# Designing a nanobody against a Bacillales acylphosphatase

The target is acylphosphatase from Bacillales: MIKQHIVVHGKVQGVGFRNFTLAEARKLGIKGWVRNKANGTVEIEAEGTEKKMGHFLDSIAEGSKFSKVQNLDISEIDAVQHKGTFEVKY

The starting nanobody, numbered sequentially rather than by an antibody scheme: QVQLQESGGGLVQAGGSLRLSCTTSGFIFRFAWLSWFRQAPGEEREFVGRIWNIDDLLRYADSVKGRFTISRDNAKNTFYLQMNSLKTEDTAVYYCAALSIRNGKWYWGQGTQVTVSS

Predicted structure:
């Protein structure tokens, strides 16, 4: 299990990206949350196996139909706040 | 100590082809994105493409789709960028890189120059 903080840069707000992230996370069994940030980025905390996290990050980097992901800033974290699922935070 | 080393750069005429190699040493990525980036003078580094080393999932930038192909040879700890139908706009320093999924760290090569003349 690995635990990561991810900041997504690009055209990623107002284009359905959070709901796309939620769907991908739940399909892969990733736990955590996603939210929009005031600076135009999307912030994710995610927990999963290395294999599932690799697929999750690939999906995030590819993005939804109307998004354009330019960069992912990824770092390890000690804990992900979740109740065994993945949620959108507002 | 993790090292990535590009090779195969050089001068080529537009419409031509070139193959870049990236050899990794002292390092085994069990879960890694093996990636190519490029940077033209005065511009930001741009993503070219990647291969997921576990199941060969491939992604390419729109500007290179259909012209560039990434492959790997795990026995040689090497991955490749085959560049076809080269354009002058492809002129850049090309970097290989690896993202370790476990720790979120990027490891970079030194870069190799590709120059496409008209």
């Amino acid at each position: 299990m690995i635990k990561q903080h991810i900041v997504v840069h690009g055209k990623v707000q107002g284009v359905g990206f959070r709901n796309f992230t939620l769907a991908e996370a739940r399909k892969l069994g990733i736990k955590g949350w996603v939210r929009n940030k005031a600076n135009g980025t999307v912030e994710i905390e995610a927990e999963g196996t290395e294999k599932k996290m690799g697929h999750f990050l690939d999906s995030i980097a590819e993005g939804s139909k109307f998004s354009k992901v330019q960069n992912l800033d990824i770092s390890e974290i000690d804990a992900v706040q979740h109740k065994g699922t993945f949620e959108v935070k507002y | 100590q993790v090292q990535l080393q590009e090779s195969g750069g050089g001068l080529v005429q537009a419409g031509g082809s070139l193959r870049l190699s990236c050899t990794t040493s002292g390092f085994i990525f069990r879960f890694a994105w093996l990636s190519w980036f490029r940077q033209a003078p005065g511009e930001e580094r741009e993503f070219v493409g990647r291969i997921w080393n576990i199941d060969d999932l491939l992604r390419y930038a729109d500007s290179v789709k259909g012209r560039f192909t990434i492959s790997r040879d795990n026995a040689k700890n090497t991955f490749y960028l085959q560049m076809n139908s080269l354009k002058t706009e492809d002129t850049a320093v090309y970097y290989c890189a690896a993202l370790s999924i476990r720790n979120g760290k990027w490891y970079w090569g030194q870069g190799t120059q590709v120059t496409v003349s008209s």

Every structure here is predicted, and every effect comes from comparing computed interfaces, not from measurement.

## CDR1, CDR2 and the target's helix

We begin with two mutations, Trp33His and Trp52Thr. The nanobody's Trp33, in CDR1, lies against target Leu57, Asp58, Ala61 and Leu72, while its Trp52, in CDR2, covers target Gly54. This design scores far below the start, which remains our baseline. The calculation cannot place it reliably, perhaps because two smaller, polar side chains bury too little surface.

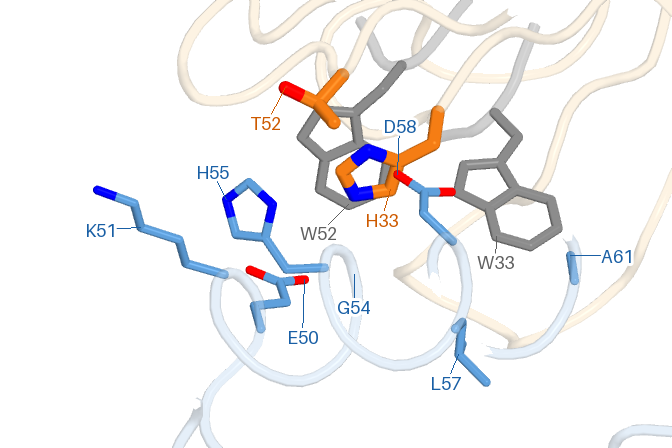
Trp33His and Trp52Thr near target Gly54, Leu57 and Asp58, with old side chains in gray, new ones in orange and target residues in blue. Throughout, dashed lines are the polar contacts of just the one model drawn; the text counts only contacts that most of the models share.

Now take Arg50Gly, Asp55Ala and Arg59Tyr in CDR2. Both arginines form salt bridges with target Asp58, Arg59 also pairs with target Glu62, and Asp55 hydrogen-bonds to target His55. Predicted affinity falls sharply, and no convincing complex emerges. Removing positive charge opposite an acidic patch is a plausible cause.

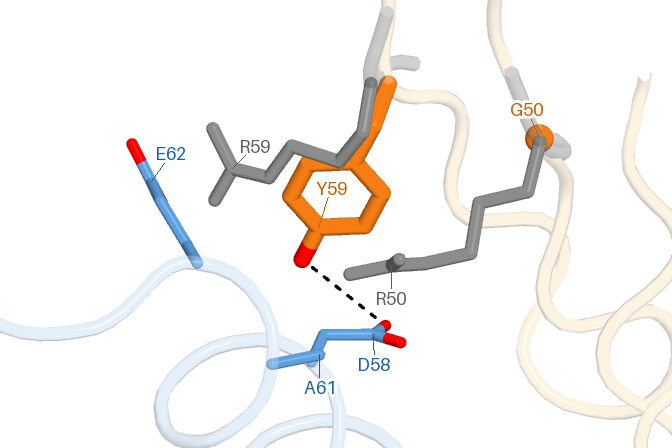
Arg59Tyr and Arg50Gly beside target Asp58, Ala61 and Glu62.

Suppose we combine Trp33Ser, Arg50His and Arg59Tyr, changing the ring over target Leu57 and both partners of target Asp58. The calculation strongly disfavors this, leaving the binding geometry uncertain. Nonpolar contact and charge pairing may be lost together.

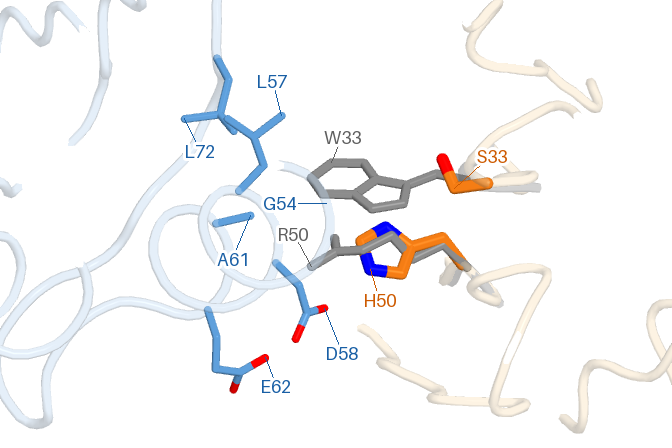
Trp33Ser and Arg50His, overlaid on the baseline pose, near target Leu57, Asp58 and Glu62.

The next design pairs Arg50Lys with Asn103Tyr. Arg50 bridges to target Asp58, and Asn103, in CDR3, rests against target Glu76. It scores far below the baseline, without a dependable structure. Lysine keeps the charge, so arginine's reach and hydrogen bonding may matter, though the bulky tyrosine could equally be responsible.

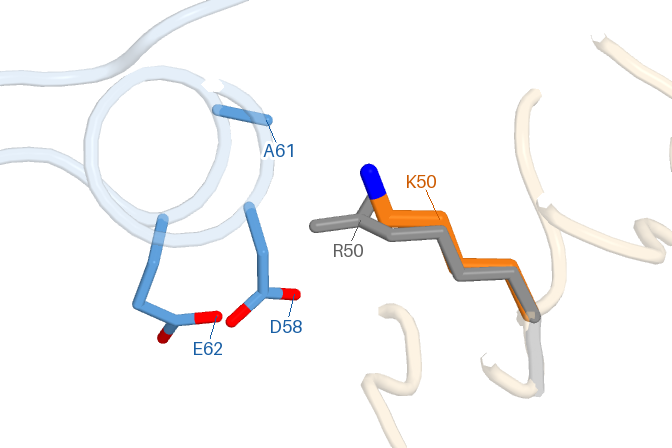
Arg50Lys, overlaid on the baseline pose, facing target Asp58, Ala61 and Glu62.

Consider Arg30Ser, Trp33Ile and Ile101Val. Arg30, in CDR1, has no lasting contact, and Trp33 spans the patch around target Leu57. Ile101, in CDR3, touches target Met53 and Gly54 and hydrogen-bonds through its backbone to target Gln4. Predicted affinity rises, and all three mutations enter the baseline.

Ile33 still meets target Leu57 and Asp58. Val101 keeps its predecessor's contacts and adds target Leu57. Elsewhere, binder Leu99 reaches target Ile74, and binder Asp55 trades target His55 for a salt bridge with Lys51. Smaller hydrophobic side chains may let the loops settle closer, but we cannot credit any one mutation.

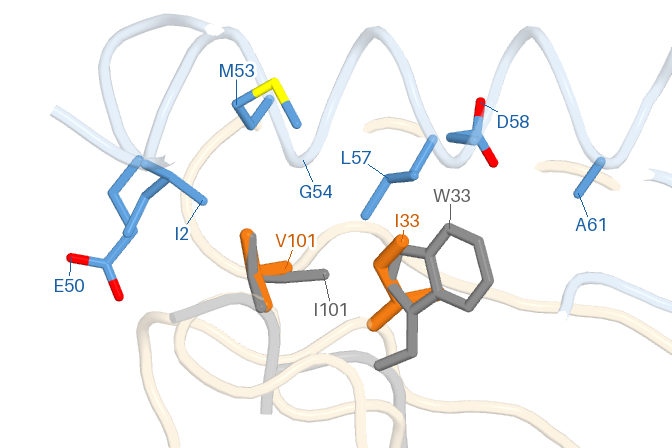
Ile101Val and Trp33Ile against target Met53, Gly54, Leu57 and Asp58.

## Around target Glu50 and the neighboring strands

What about Phe31Lys with Asn103Arg? Phe31, in CDR1, leans on target Glu50, and Asn103 now only grazes target Glu76. The design is heavily disfavored, and its placement is unresolved. Positive charges near these glutamates look attractive, but may not make up for a lost aromatic ring.

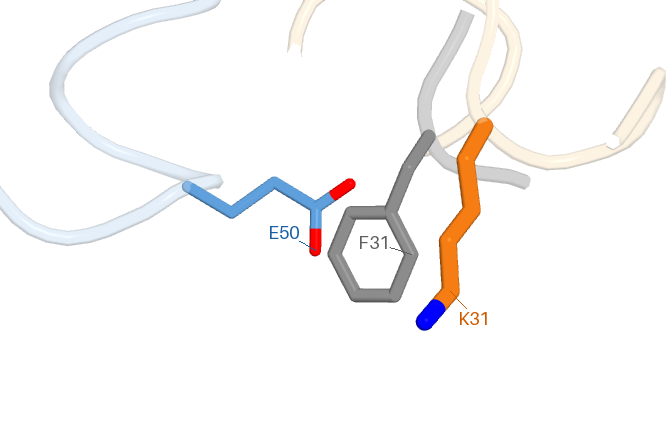
Phe31Lys next to target Glu50.

We turn to Trp52Leu, Leu57Ile and Gly104Ala. Trp52 covers target Lys51, Gly54 and His55 and hydrogen-bonds to that lysine's backbone. The nanobody's own Leu57 meets target His55 and Asp58, while Gly104, in CDR3, skims target Gln4 and Ile74. This design scores above the baseline and replaces it.

Ala104 nestles against the target's strands at Gln4, Ile74, Ser75 and Glu76. Leu52 contacts target Gly54, His55 and Asp58, Ile57 makes only glancing contact, and binder Asp55 loses its salt bridge. Alanine's methyl group may fill a small gap, although the CDR2 mutations could contribute too.

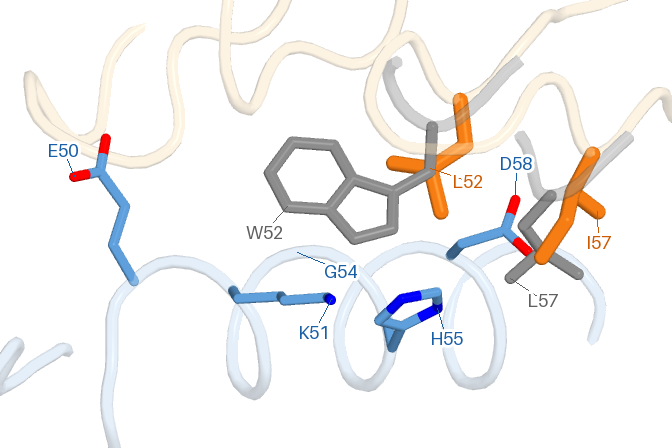
Trp52Leu and Leu57Ile along target Lys51, Gly54, His55 and Asp58.

Next come Asn53Ile, Ile54Phe and Asn103Lys. Ile54, in CDR2, touches target Lys51, and neither asparagine has a consistent partner. Predicted affinity is essentially unchanged, so we keep the baseline. Phe54 spreads over target Glu50, Lys51 and Gly54, while binder Phe31 loses its hold on the first two. One ring seems simply to take over from another.

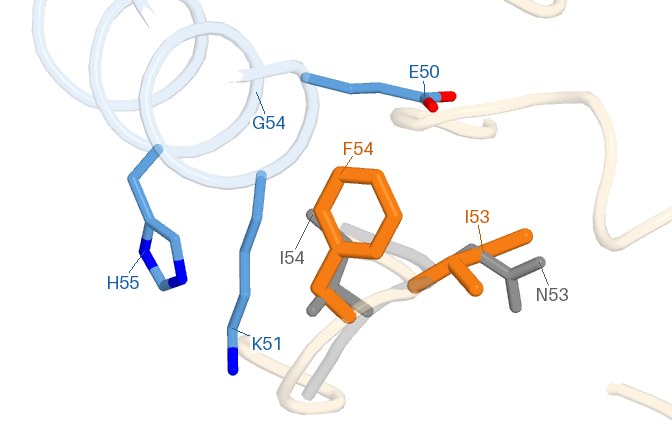
Ile54Phe and Asn53Ile near target Glu50, Lys51 and Gly54.

Arg50Ala and Ala104Glu involve both helix and strands. Arg50 now pairs with target Asp58 and Glu62, bonds to the Asp58 backbone and touches Ala61, while Ala104 sits against the strands. Predicted affinity drops steeply, with no trustworthy arrangement to inspect. The salt bridges are necessarily gone, and the new glutamate may repel target Glu76.

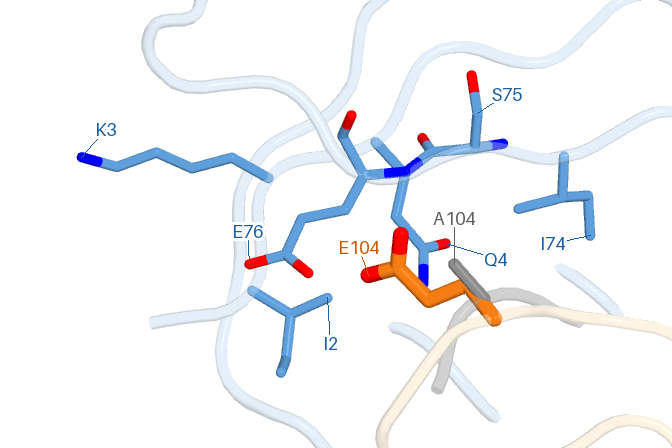
Ala104Glu, overlaid on the baseline pose, by target Gln4, Ile74, Ser75 and Glu76.

Now we try Phe31Arg, Ile57Arg and Ala104Ile. Phe31 lies over target Glu50 and Lys51, Ile57 brushes target His55 and Asp58, and Ala104 occupies its niche by target Ile74. The result scores far below the baseline and cannot be positioned with confidence. Isoleucine may be too large for that niche, though either arginine could also cost something.

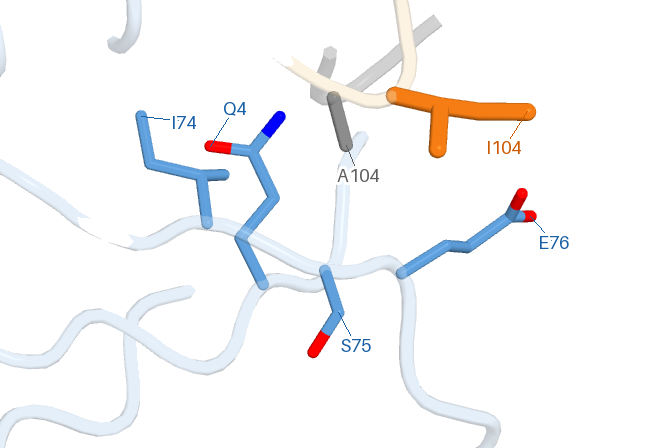
Ala104Ile, overlaid on the baseline pose, among target Gln4, Ile74, Ser75 and Glu76.

Another design carries Ile54Tyr, Arg102Leu and Trp106Glu. Ile54 contacts target Lys51. In CDR3, Arg102 forms a salt bridge with target Glu50, and Trp106 hydrogen-bonds to the backbone of target Leu72. The calculation strongly disfavors the combination and settles on no clear binding mode. Losing both polar links from CDR3 is a reasonable explanation.

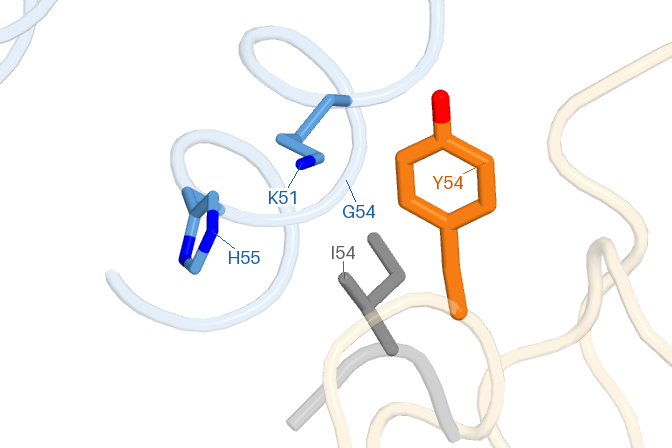
Ile54Tyr beside target Lys51, Gly54 and His55.

With Phe31Tyr, Ile57Asn and Arg102Met, we change the ring and the charge that meet target Glu50, plus a light contact with target His55 and Asp58. Predicted affinity falls a long way. The modelled complex is too uncertain to read, but methionine cannot form arginine's salt bridge, which may be part of the cost.

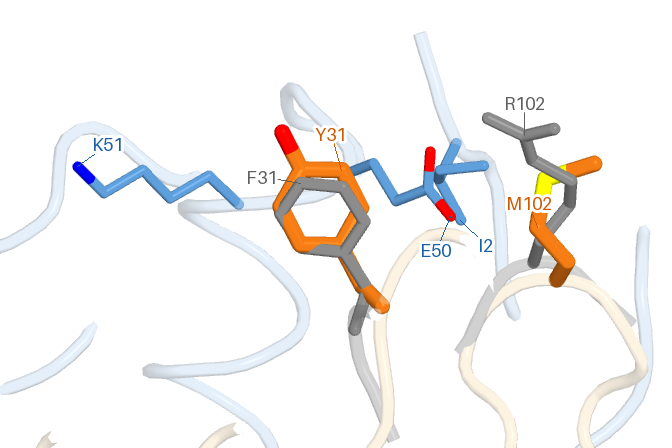
Arg102Met and Phe31Tyr around target Ile2, Glu50 and Lys51.

Phe31Ile, Asn53Ile and Arg102Leu alter the same partners of target Glu50, along with an asparagine that makes no regular contact. This design scores below the baseline. Ile31 and Leu102 both still touch target Glu50, and Leu102 reaches target Ile2. That nonpolar contact apparently fails to repay the loss of the salt bridge and of the ring against target Lys51.

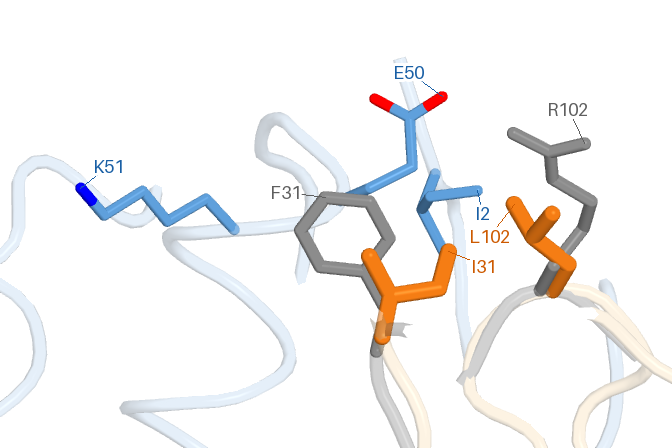
Arg102Leu and Phe31Ile near target Ile2, Glu50 and Lys51.

Now look at Leu58Thr, in CDR2, together with Asn103Lys. Neither original residue consistently touches the target. The calculation favors this design, and it becomes the baseline.

Thr58 stays out of contact, and Lys103 just brushes target Glu76. Binder Phe31 gains a backbone hydrogen bond to target Glu50 and contact with Gly54, while binder Leu52 and Ile54 shed some helix contacts. Attraction between lysine and glutamate might help, but Asn103Lys also appeared in the design that left predicted affinity level. The contacts do not clearly explain this gain.

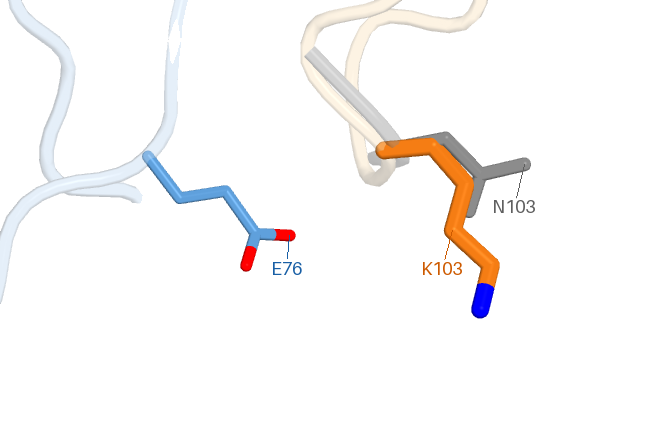
Asn103Lys beside target Glu76.

## The acidic patch at target Asp58 and Glu62

Here we have Arg50Lys, Arg59Glu and Ala104Gly. Arg50 pairs with target Asp58 and Glu62, Arg59 pairs with that same aspartate, and Ala104 meets the strands. The design scores far below the baseline, with no credible placement. Glutamate probably brings repulsion to the acidic patch, while glycine gives up the methyl group facing the strands.

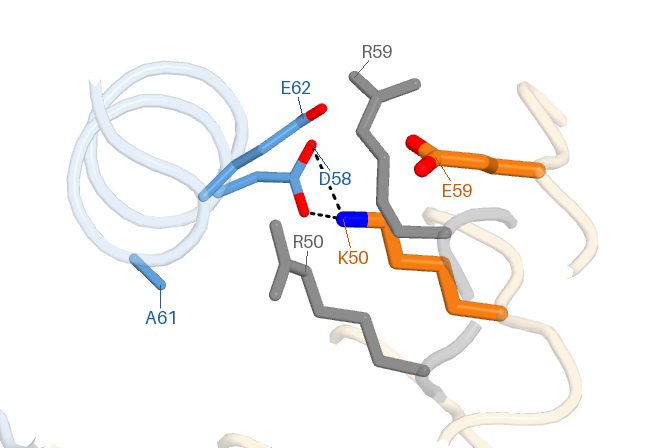
Arg50Lys and Arg59Glu opposite target Asp58, Ala61 and Glu62.

Take Ser30Gly, Arg59His and Leu99Phe. Ser30 grazes target Glu50, Arg59 bridges to target Asp58, and Leu99, in CDR3, rests on target Ile74. Predicted affinity plunges, and the geometry is again doubtful. A mostly neutral histidine would likely lose the salt bridge, and phenylalanine may crowd the strand.

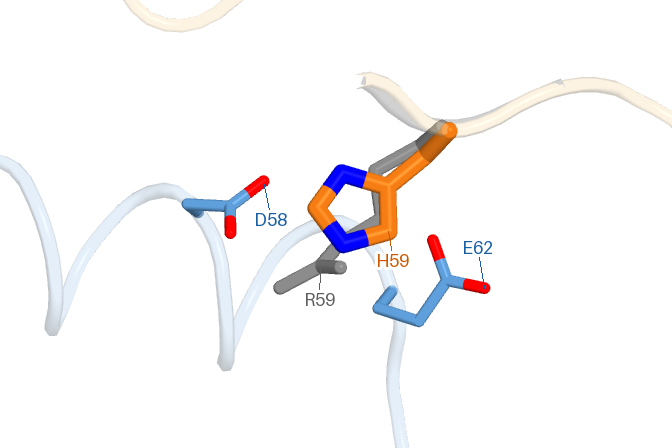
Arg59His, overlaid on the baseline pose, near target Asp58 and Glu62.

## The interface as a whole

The best design carries Arg30Ser, Trp33Ile, Trp52Leu, Leu57Ile, Leu58Thr, Ile101Val, Asn103Lys and Gly104Ala. It scores far above the start, and its interface is predicted with confidence.

Its sequence is: QVQLQESGGGLVQAGGSLRLSCTTSGFIFSFAILSWFRQAPGEEREFVGRILNIDDITRYADSVKGRFTISRDNAKNTFYLQMNSLKTEDTAVYYCAALSVRKAKWYWGQGTQVTVSS

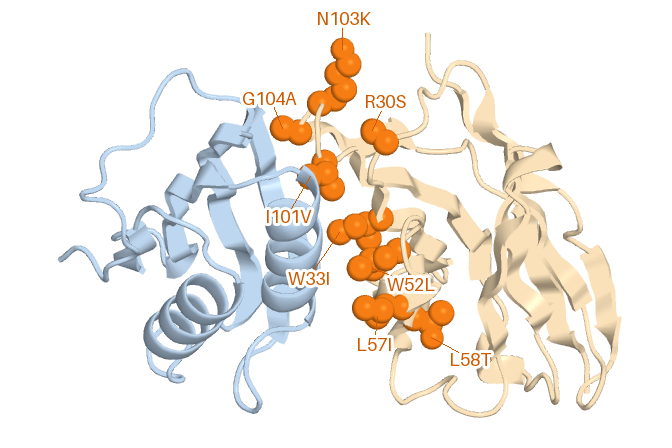
The whole complex, with the target in pale blue, the nanobody in pale orange and side chains that differ from the start as orange spheres.

So what does this target want? The predictions favor arginines facing the helix's acidic residues: binder Arg50 and Arg59 at the patch formed by target Asp58 and Glu62, and binder Arg102 at target Glu50. They also favor keeping binder Phe31 over target Glu50 and Lys51. Every design replacing one of these scores lower, although none changes it alone.

Between the charges, the calculation prefers modest aliphatic side chains: the nanobody's Ile33, Leu52 and Val101 on the helix, and its Leu99 and small Ala104 on the strands. Hydrogen bonds complete the modelled interface, including the Val101 backbone to target Gln4, Trp106 to the target Leu72 backbone, Asp55 to target His55, and framework Glu44 to target Gln70.

With the caution that mutations always came in groups, the predictions advise against small polar residues at binder position 33, bulky or acidic ones at 104, and giving up the arginines, even for lysine at position 50.